# Designing a minibinder for a protein adenylyltransferase

The target is a protein adenylyltransferase: MDRLAELGDKIVPLLRPYVKKIAVFGSFARGDETPESDIDILVELKPPGQRPSLGLKWFRLEQELGRILGREVELVSESAMSPFVRPYVEKDMVLLYEEG

The starting binder is: QPEFEINAARHFTRELRRKGRKLTYDEVEKFFDERIDIYFKEKGIPEEKLDAVIIRIAKLLIDFYFNQ

The predicted pose of the binder on its target:
Amino acid sequence: MDRLAELGDKIVPLLRPYVKKIAVFGSFARGDETPESDIDILVELKPPGQRPSLGLKWFRLEQELGRILGREVELVSESAMSPFVRPYVEKDMVLLYEEG
Amino acid sequence: QPEFEINAARHFTRELRRKGRKLTYDEVEKFFDERIDIYFKEKGIPEEKLDAVIIRIAKLLIDFYFNQ
């Protein structure tokens, strides 16, 4: 629990202008990660008119999250998530931030 | 990969190559991100799908411009 709170404290300030929700999933969410494990971050984006433009900035954000966390980060948009992986993501995801 | 996404990435690649020098990632990011929302406003793409479409086009642009 302490590590999930710490994760949120580090990433929420960067992502808040872009997102309605942030969750972590995968091994880090389950607590079975290794020091080499990637961190899988799921976001629900604000509507385009309610956030700064995202294009190549998306990949910049992913890179900056990796730098902040000292690990590889995979940033996934809820709207872009494949229906084949969705059940697996929803099974283990942990909500870190929700606006409002 | 839908043809319109490939065509959009090629469009932006051609515009970037017309600059007469190889641009940095920051310069390409600024160019693309400032223009992409307007580019698709006139194409009638459902608002719900826009972020996924734009992210896929951005990845194609990175591949076409920096890796080709």
């Amino acid at each position: 629990m302490d590590r999930l709170a710490e994760l949120g404290d580090k990433i929420v300030p960067l992502l808040r202008p872009y997102v309605k929700k942030i969750a972590v999933f995968g091994s880090f969410a389950r607590g079975d990660e290794t020091p080499e494990s990637d961190i899988d971050i799921l976001v629900e984006l604000k509507p385009p008119g309610q956030r700064p433009s995202l294009g190549l900035k998306w990949f910049r954000l992913e890179q900056e999250l990796g730098r902040i966390l000292g690990r590889e980060v995979e940033l996934v948009s809820e709207s872009a998530m494949s229906p084949f992986v969705r059940p697996y993501v929803e099974k283990d995801m942990v909500l870190l931030y929700e606006e409002g | 990969q839908p043809e319109f996404e490939i065509n959009a990435a090629r469009h932006f690649t051609r515009e970037l190559r017309r600059k007469g020098r190889k641009l940095t990632y920051d310069e390409v990011e600024k160019f693309f991100d400032e223009r992409i929302d307007i580019y698709f406003k006139e194409k009638g793409i459902p608002e719900e799908k826009l972020d996924a479409v734009i992210i896929r086009i951005a990845k194609l642009l990175i591949d076409f411009y920096f890796n080709q």

All structures and binding outcomes here are computed predictions, not measurements.

## Design 1: Ala52Pro/Ile55Val

What's the verdict on the binder swaps Ala52Pro/Ile55Val?

Result: Unfavorable, with much weaker predicted binding.

Originally, binder Ala52 rests on target Ala80, and binder Ile55 on target Trp58 and Phe59. The variant has no reliable placement; proline may distort helix 3 while valine fills less space. The starting sequence remains the working design.

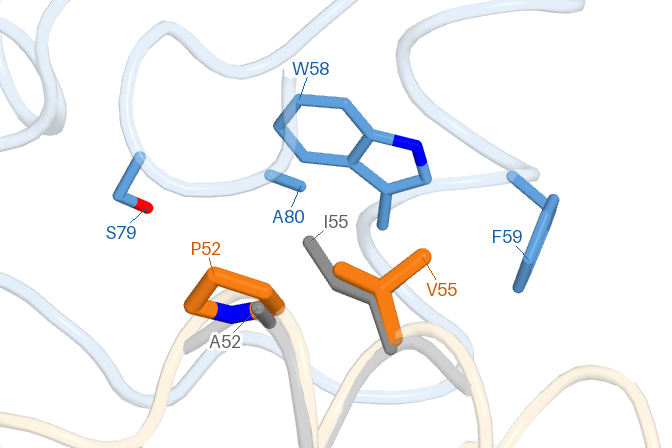
Ala52Pro/Ile55Val overlaid on the earlier pose, with old side chains gray, new ones orange, and target Trp58, Phe59, Ser79 and Ala80 blue. In every panel, a dashed line is a polar contact in that particular model; a bond that most other predictions lack is treated as absent in the text.

## Design 2: Phe32Met/Asp33Trp

What does Phe32Met/Asp33Trp do to binding?

Result: Predicted binding becomes far weaker.

On binder helix 2, Phe32 covers target Gly55 and Leu56, while binder Asp33 hydrogen-bonds to the target backbone from Gly55 to Lys57. Tryptophan cannot mimic that small carboxylate, which may help explain why no convincing complex emerges.

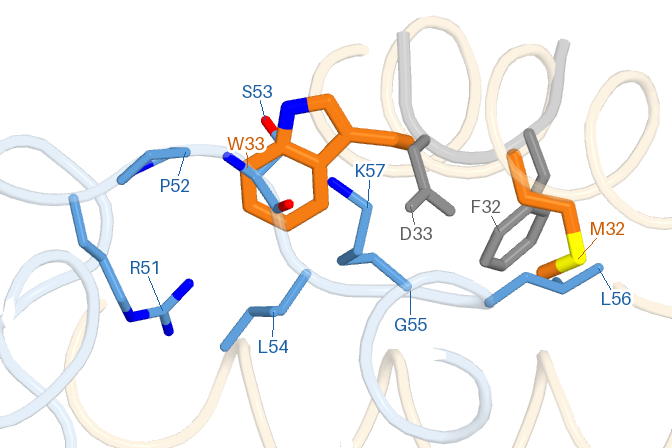
Phe32Met/Asp33Trp overlaid on the earlier pose, beside target Arg51 through Lys57.

## Design 3: Asp26Gln/Phe32Tyr

How is binding affected by Asp26Gln/Phe32Tyr?

Result: Negatively, according to the prediction.

Tyrosine keeps the old ring's contacts, but neutral glutamine gives up binder Asp26's salt bridge to target Arg60, a plausible cost. Binder Ile62 also loses touch with target Phe59.

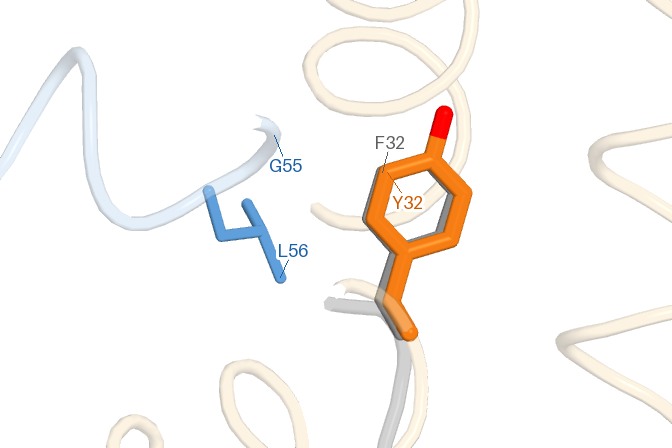
Phe32Tyr beside target Gly55 and Leu56.

## Design 4: Asp51Asn/Ala52Glu

What's the verdict on Asp51Asn/Ala52Glu?

Result: Unfavorable, with weaker modelled binding.

On helix 3, binder Asn51 still touches target Leu45 but switches its hydrogen bond from target Ser79 to Arg51. Binder Glu52 only grazes target Ala80, where alanine may fit more snugly. Binder Val28 also loses target Leu56.

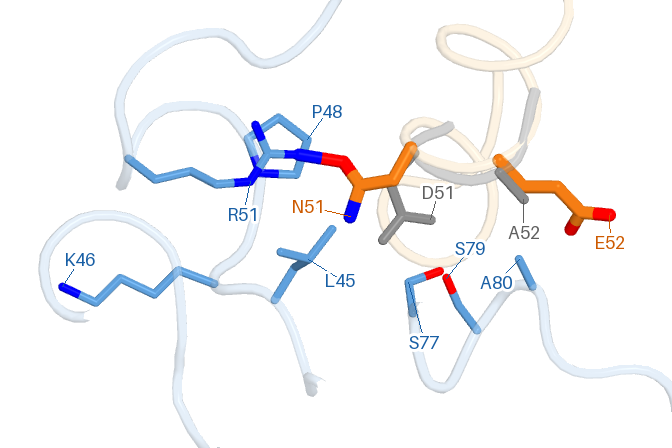
Asp51Asn/Ala52Glu with target residues including Leu45, Arg51, Ser79 and Ala80.

## Design 5: Glu29Leu/Asp37Asn

What consequence does Glu29Leu/Asp37Asn have?

Result: Computed binding becomes much weaker.

From helix 2, binder Glu29 lies against target Leu56 and Lys57 and pairs with Arg60, while binder Asp37 hydrogen-bonds to target Ser53. The variant cannot be placed reliably, perhaps because it sheds negative charge beside a positive patch.

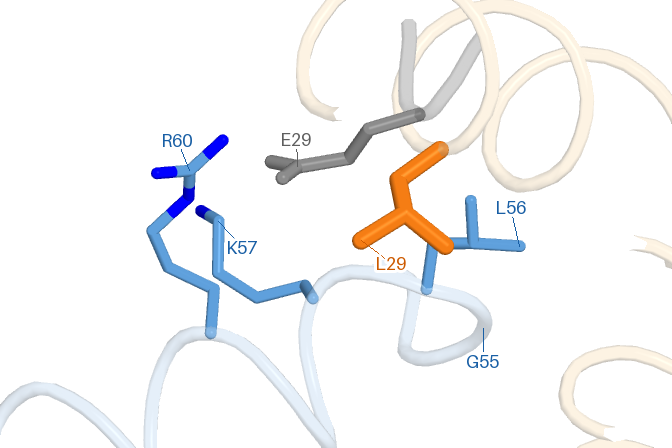
Glu29Leu overlaid on the earlier pose, near target Gly55, Leu56, Lys57 and Arg60.

## Design 6: Phe32Ser/Glu48Gln

How does binding respond to Phe32Ser/Glu48Gln?

Result: Very negatively, in the prediction.

The variant's binding position is uncertain. The binder's loop residue Glu48 only brushes target Ser79, so the likelier cost is stripping the ring from target Gly55 and Leu56, though neither swap is tested alone.

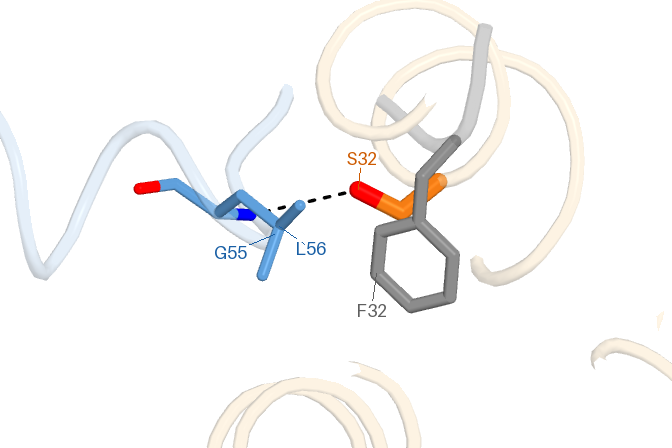
Phe32Ser beside target Gly55 and Leu56.

## Design 7: Phe32Tyr/Lys59Arg

What's the verdict on Phe32Tyr/Lys59Arg?

Result: Favorable, with stronger predicted binding.

Binder Tyr32 still covers target Gly55 and Leu56, and binder Arg59, on helix 3, takes over lysine's contact with target Phe59. Arginine's flat, charged tip may suit that aromatic ring better. Hydrogen bonds to target Ser53 and Ser79, from binder Asp37 and Asp51, disappear. Both swaps enter the working design.

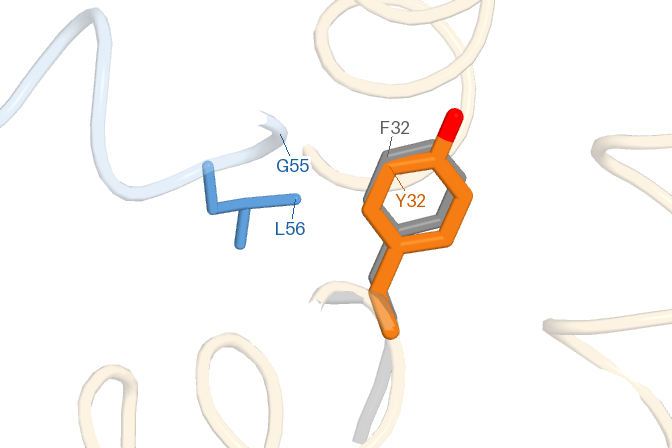
Phe32Tyr with target Gly55 and Leu56.

## Design 8: Tyr32Phe/Ile45Leu

What does Tyr32Phe/Ile45Leu do to binding?

Result: Modelled binding becomes weaker.

The ring keeps its partners, and binder loop position 45 has no lasting target contact either way. Binder Asp51 trades a salt bridge with target Arg51 for hydrogen bonds to target Ser77 and Ser79, possibly a poor exchange.

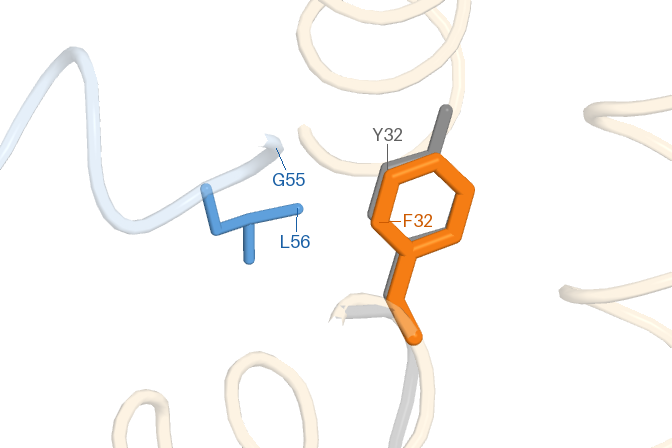
Tyr32Phe beside target Gly55 and Leu56.

## Design 9: Gln1Ser/Leu50Ser

How is binding affected by Gln1Ser/Leu50Ser?

Result: Positively, according to the prediction.

Neither loop position consistently touches the target, before or after. Binder Asp33 now leans on target Ser53 instead of hydrogen-bonding to it and Gly55, and binder Glu29 loses its packing against target Arg60. These shifts don't explain the gain. The working design takes both serines.

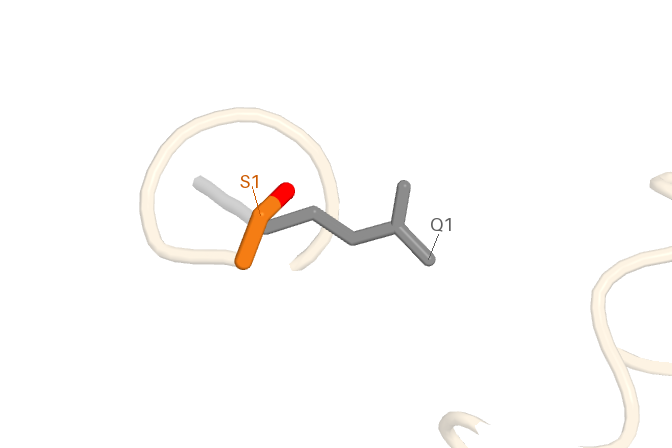
Gln1Ser, with no target residue near enough to draw.

## Design 10: Tyr32Phe/Arg35Asn

What's the verdict on Tyr32Phe/Arg35Asn?

Result: Unfavorable, with far weaker computed binding.

No dependable complex emerges, although phenylalanine fits in earlier designs and binder Arg35 has no regular target partner. The contacts offer no explanation; asparagine may destabilize helix 2.

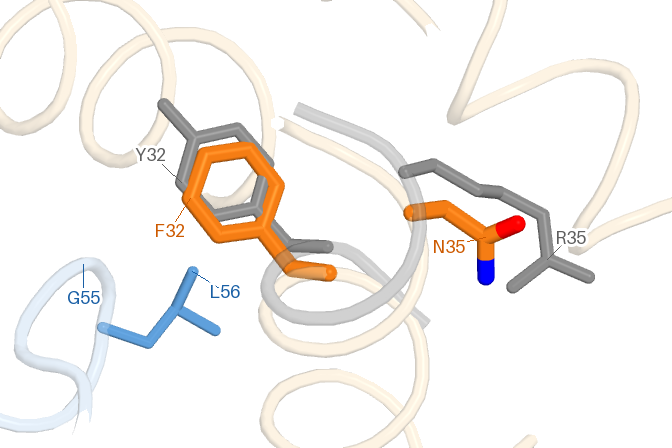
Tyr32Phe/Arg35Asn with target Gly55 and Leu56.

## Design 11: Phe4Tyr/Tyr32Phe

What consequence does Phe4Tyr/Tyr32Phe have?

Result: Predicted binding becomes much weaker.

Binder position 4, on helix 1, stays out of the interface, and the ring at 32 keeps its contacts. Binder Asp33 leaves target Ser53 for backbone hydrogen bonds with target Gly55 and Leu56. Nothing here clearly explains so large a drop.

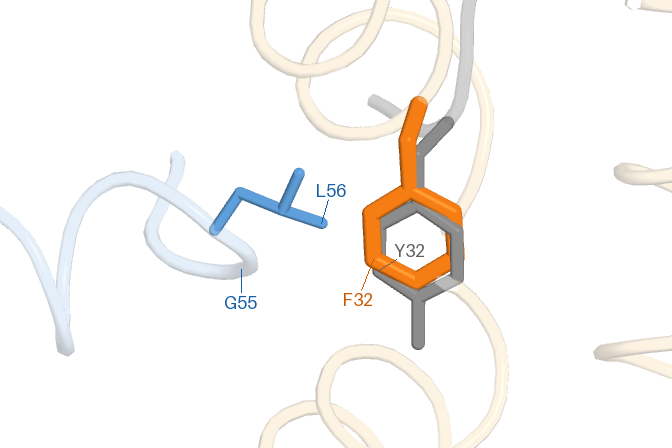
Tyr32Phe near target Gly55 and Leu56.

## Design 12: Ala52His/Arg59Lys

How does binding respond to Ala52His/Arg59Lys?

Result: Negatively, as modelled.

Histidine keeps the contact with target Ala80, and lysine the one with target Phe59. Unchanged partners leave the cause open, though the decline fits a preference for arginine.

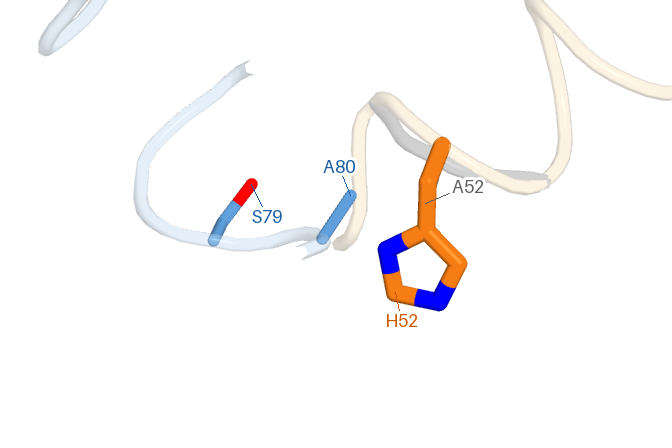
Ala52His beside target Ser79 and Ala80.

## Design 13: Tyr25Phe/Arg59Lys

What's the verdict on Tyr25Phe/Arg59Lys?

Result: Unfavorable, with much weaker expected binding.

Binder Tyr25, on helix 2, nestles against target Leu56 and Arg60 and hydrogen-bonds to Leu56's backbone. Phenylalanine lacks the necessary hydroxyl. That loss, alongside the arginine's, may be why the variant finds no clear position.

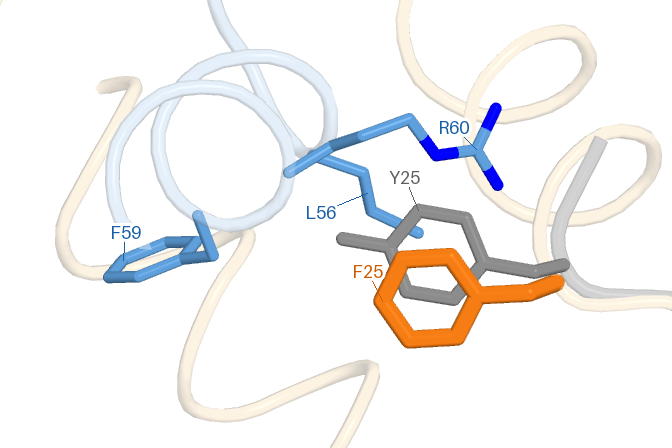
Tyr25Phe overlaid on the earlier pose, near target Leu56, Phe59 and Arg60.

## Design 14: Tyr25Phe/Asp33Glu

What does Tyr25Phe/Asp33Glu do to binding?

Result: Computed binding becomes far weaker.

The same hydroxyl goes, and the binder side chain resting on target Ser53 grows longer. Placement is again unreliable, which points toward the hydroxyl without isolating it.

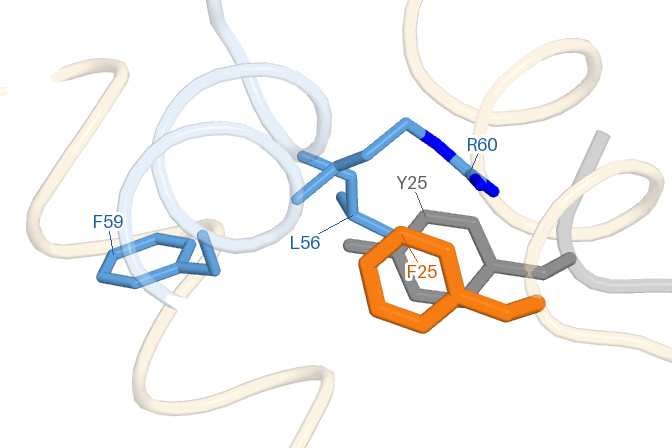
Tyr25Phe with target Leu56, Phe59 and Arg60.

## Design 15: Glu29Asp/Tyr32Leu

How is binding affected by Glu29Asp/Tyr32Leu?

Result: Very negatively, according to the prediction.

In the working design, Glu29 forms salt bridges with target Lys57 and Arg60. The shorter aspartate loses Arg60, and leucine only skims target Gly55 and Leu56. Lost reach and coverage apparently outweigh new links from binder Asp29 to target Leu56's backbone and from binder Asp33 to target Lys57.

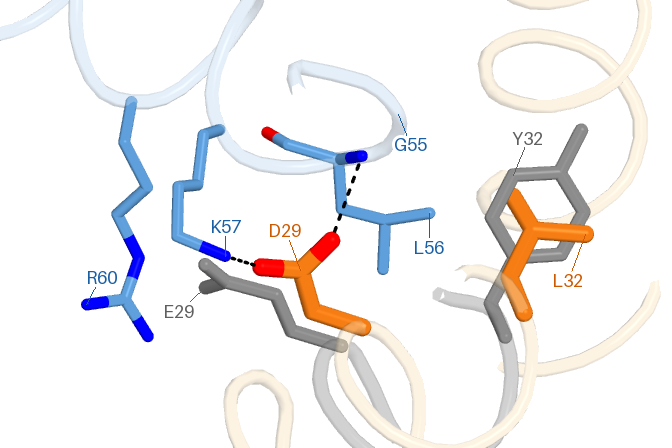
Glu29Asp/Tyr32Leu beside target Gly55, Leu56, Lys57 and Arg60.

## Design 16: Glu29Asn/Arg59Tyr

What's the verdict on Glu29Asn/Arg59Tyr?

Result: Unfavorable, with much weaker modelled binding.

No well-defined complex appears. Asparagine cannot make glutamate's salt bridges, and tyrosine may fit against target Phe59 less easily than flexible arginine. Either could contribute.

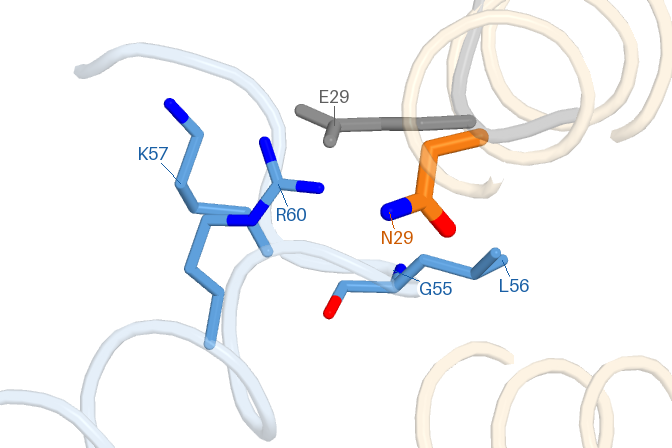
Glu29Asn overlaid on the earlier pose, near target Gly55, Leu56, Lys57 and Arg60.

## Design 17: Glu29Gln/Ala58Pro

What consequence does Glu29Gln/Ala58Pro have?

Result: Predicted binding falls sharply.

Glutamine keeps glutamate's length without its charge. Proline may kink helix 3 just where binder Ala58 tucks against target Gly55 and Leu56. The variant has no trustworthy placement.

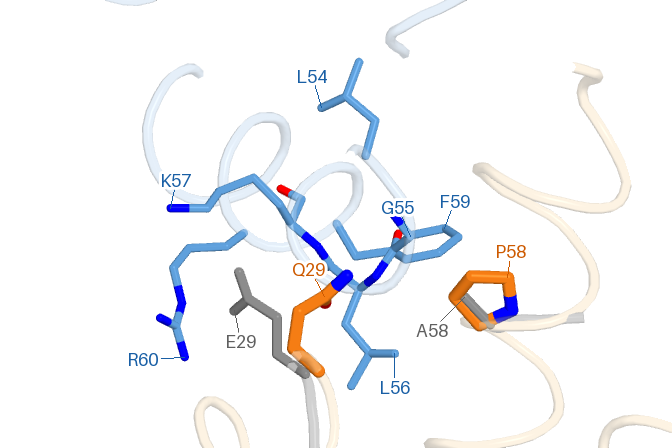
Glu29Gln/Ala58Pro overlaid on the earlier pose, with target residues including Gly55, Leu56, Lys57 and Arg60.

## Design 18: Tyr32Phe/Pro46Glu

How does binding respond to Tyr32Phe/Pro46Glu?

Result: Positively, with stronger binding predicted.

The ring stays on target Gly55 and Leu56, and binder position 46 has no stable target contact before or after. The contacts don't explain the gain, which might reflect altered loop flexibility or charge. Both swaps join the working design.

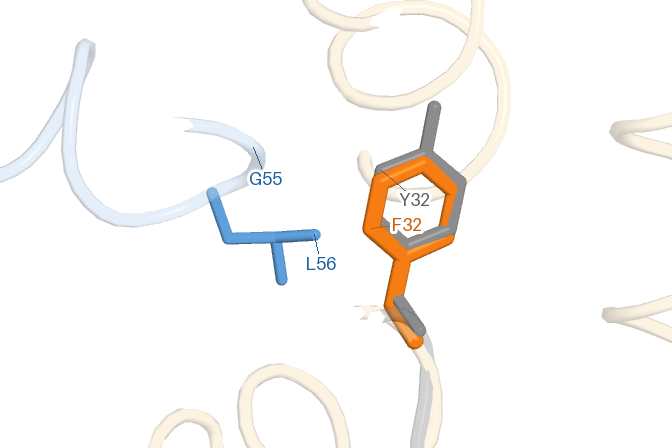
Tyr32Phe with target Gly55 and Leu56.

## Design 19: Phe32Trp/Ile54Thr

What's the verdict on Phe32Trp/Ile54Thr?

Result: Unfavorable, with far weaker computed binding.

Tryptophan still covers target Gly55 and Leu56, and binder position 54, on helix 3, still just grazes Gly55. However, binder Glu29 and Asp33 lose their packing against target Lys57 and Ser53, respectively. The larger ring may nudge helix 2, or threonine may weaken the binder's fold.

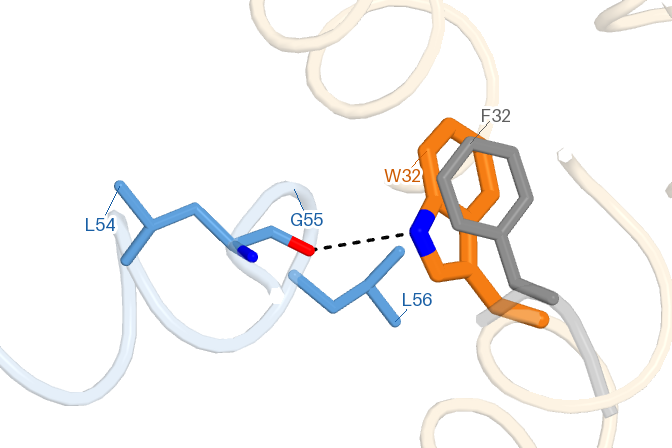
Phe32Trp beside target Leu54, Gly55 and Leu56.

## The final design: Gln1Ser/Pro46Glu/Leu50Ser/Lys59Arg

Design 18 is the best overall, with a confidently modelled interface and much stronger predicted binding than the start. Position 32 is back to its original phenylalanine.

Its sequence is: SPEFEINAARHFTRELRRKGRKLTYDEVEKFFDERIDIYFKEKGIEEEKSDAVIIRIARLLIDFYFNQ

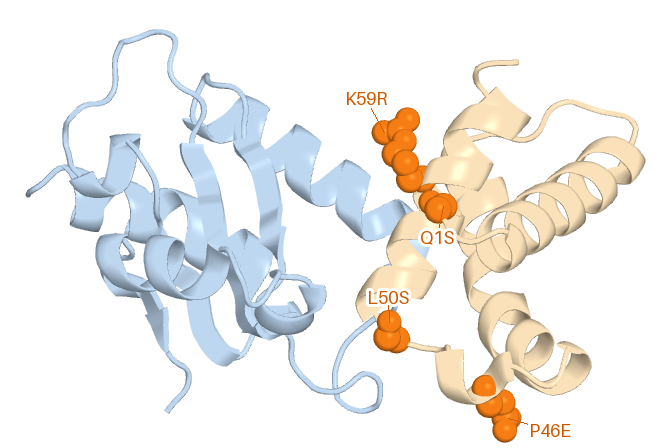
The final complex, with the target pale blue, the binder pale orange and side chains that differ from the start as orange spheres.

## What this target wants

The predictions favor a binder that surrounds target Gly55, Leu56 and Phe59 with close packing and offers acids to the nearby positive charges. Because swaps come in pairs, individual preferences are inferences.

On binder helix 2, that means Tyr25 with its hydroxyl, nonpolar Val28, acidic Asp26 and Glu29 near target Arg60 and Lys57, and compact Asp33 on the binder beside target Ser53. Binder position 32 suits phenylalanine or tyrosine, with neither consistently ahead.

On binder helix 3, the predictions favor acidic Asp51, small alanines at 52 and 58, and hydrophobic Ile55 and Ile62, which join Arg59 around target Phe59.

They argue against prolines in that helix, neutralized interface acids, a shortened Glu29, and nonaromatic or oversized residues at 32. Binder loops deserve attention too, since swaps there accompany predicted gains without steadily touching the target.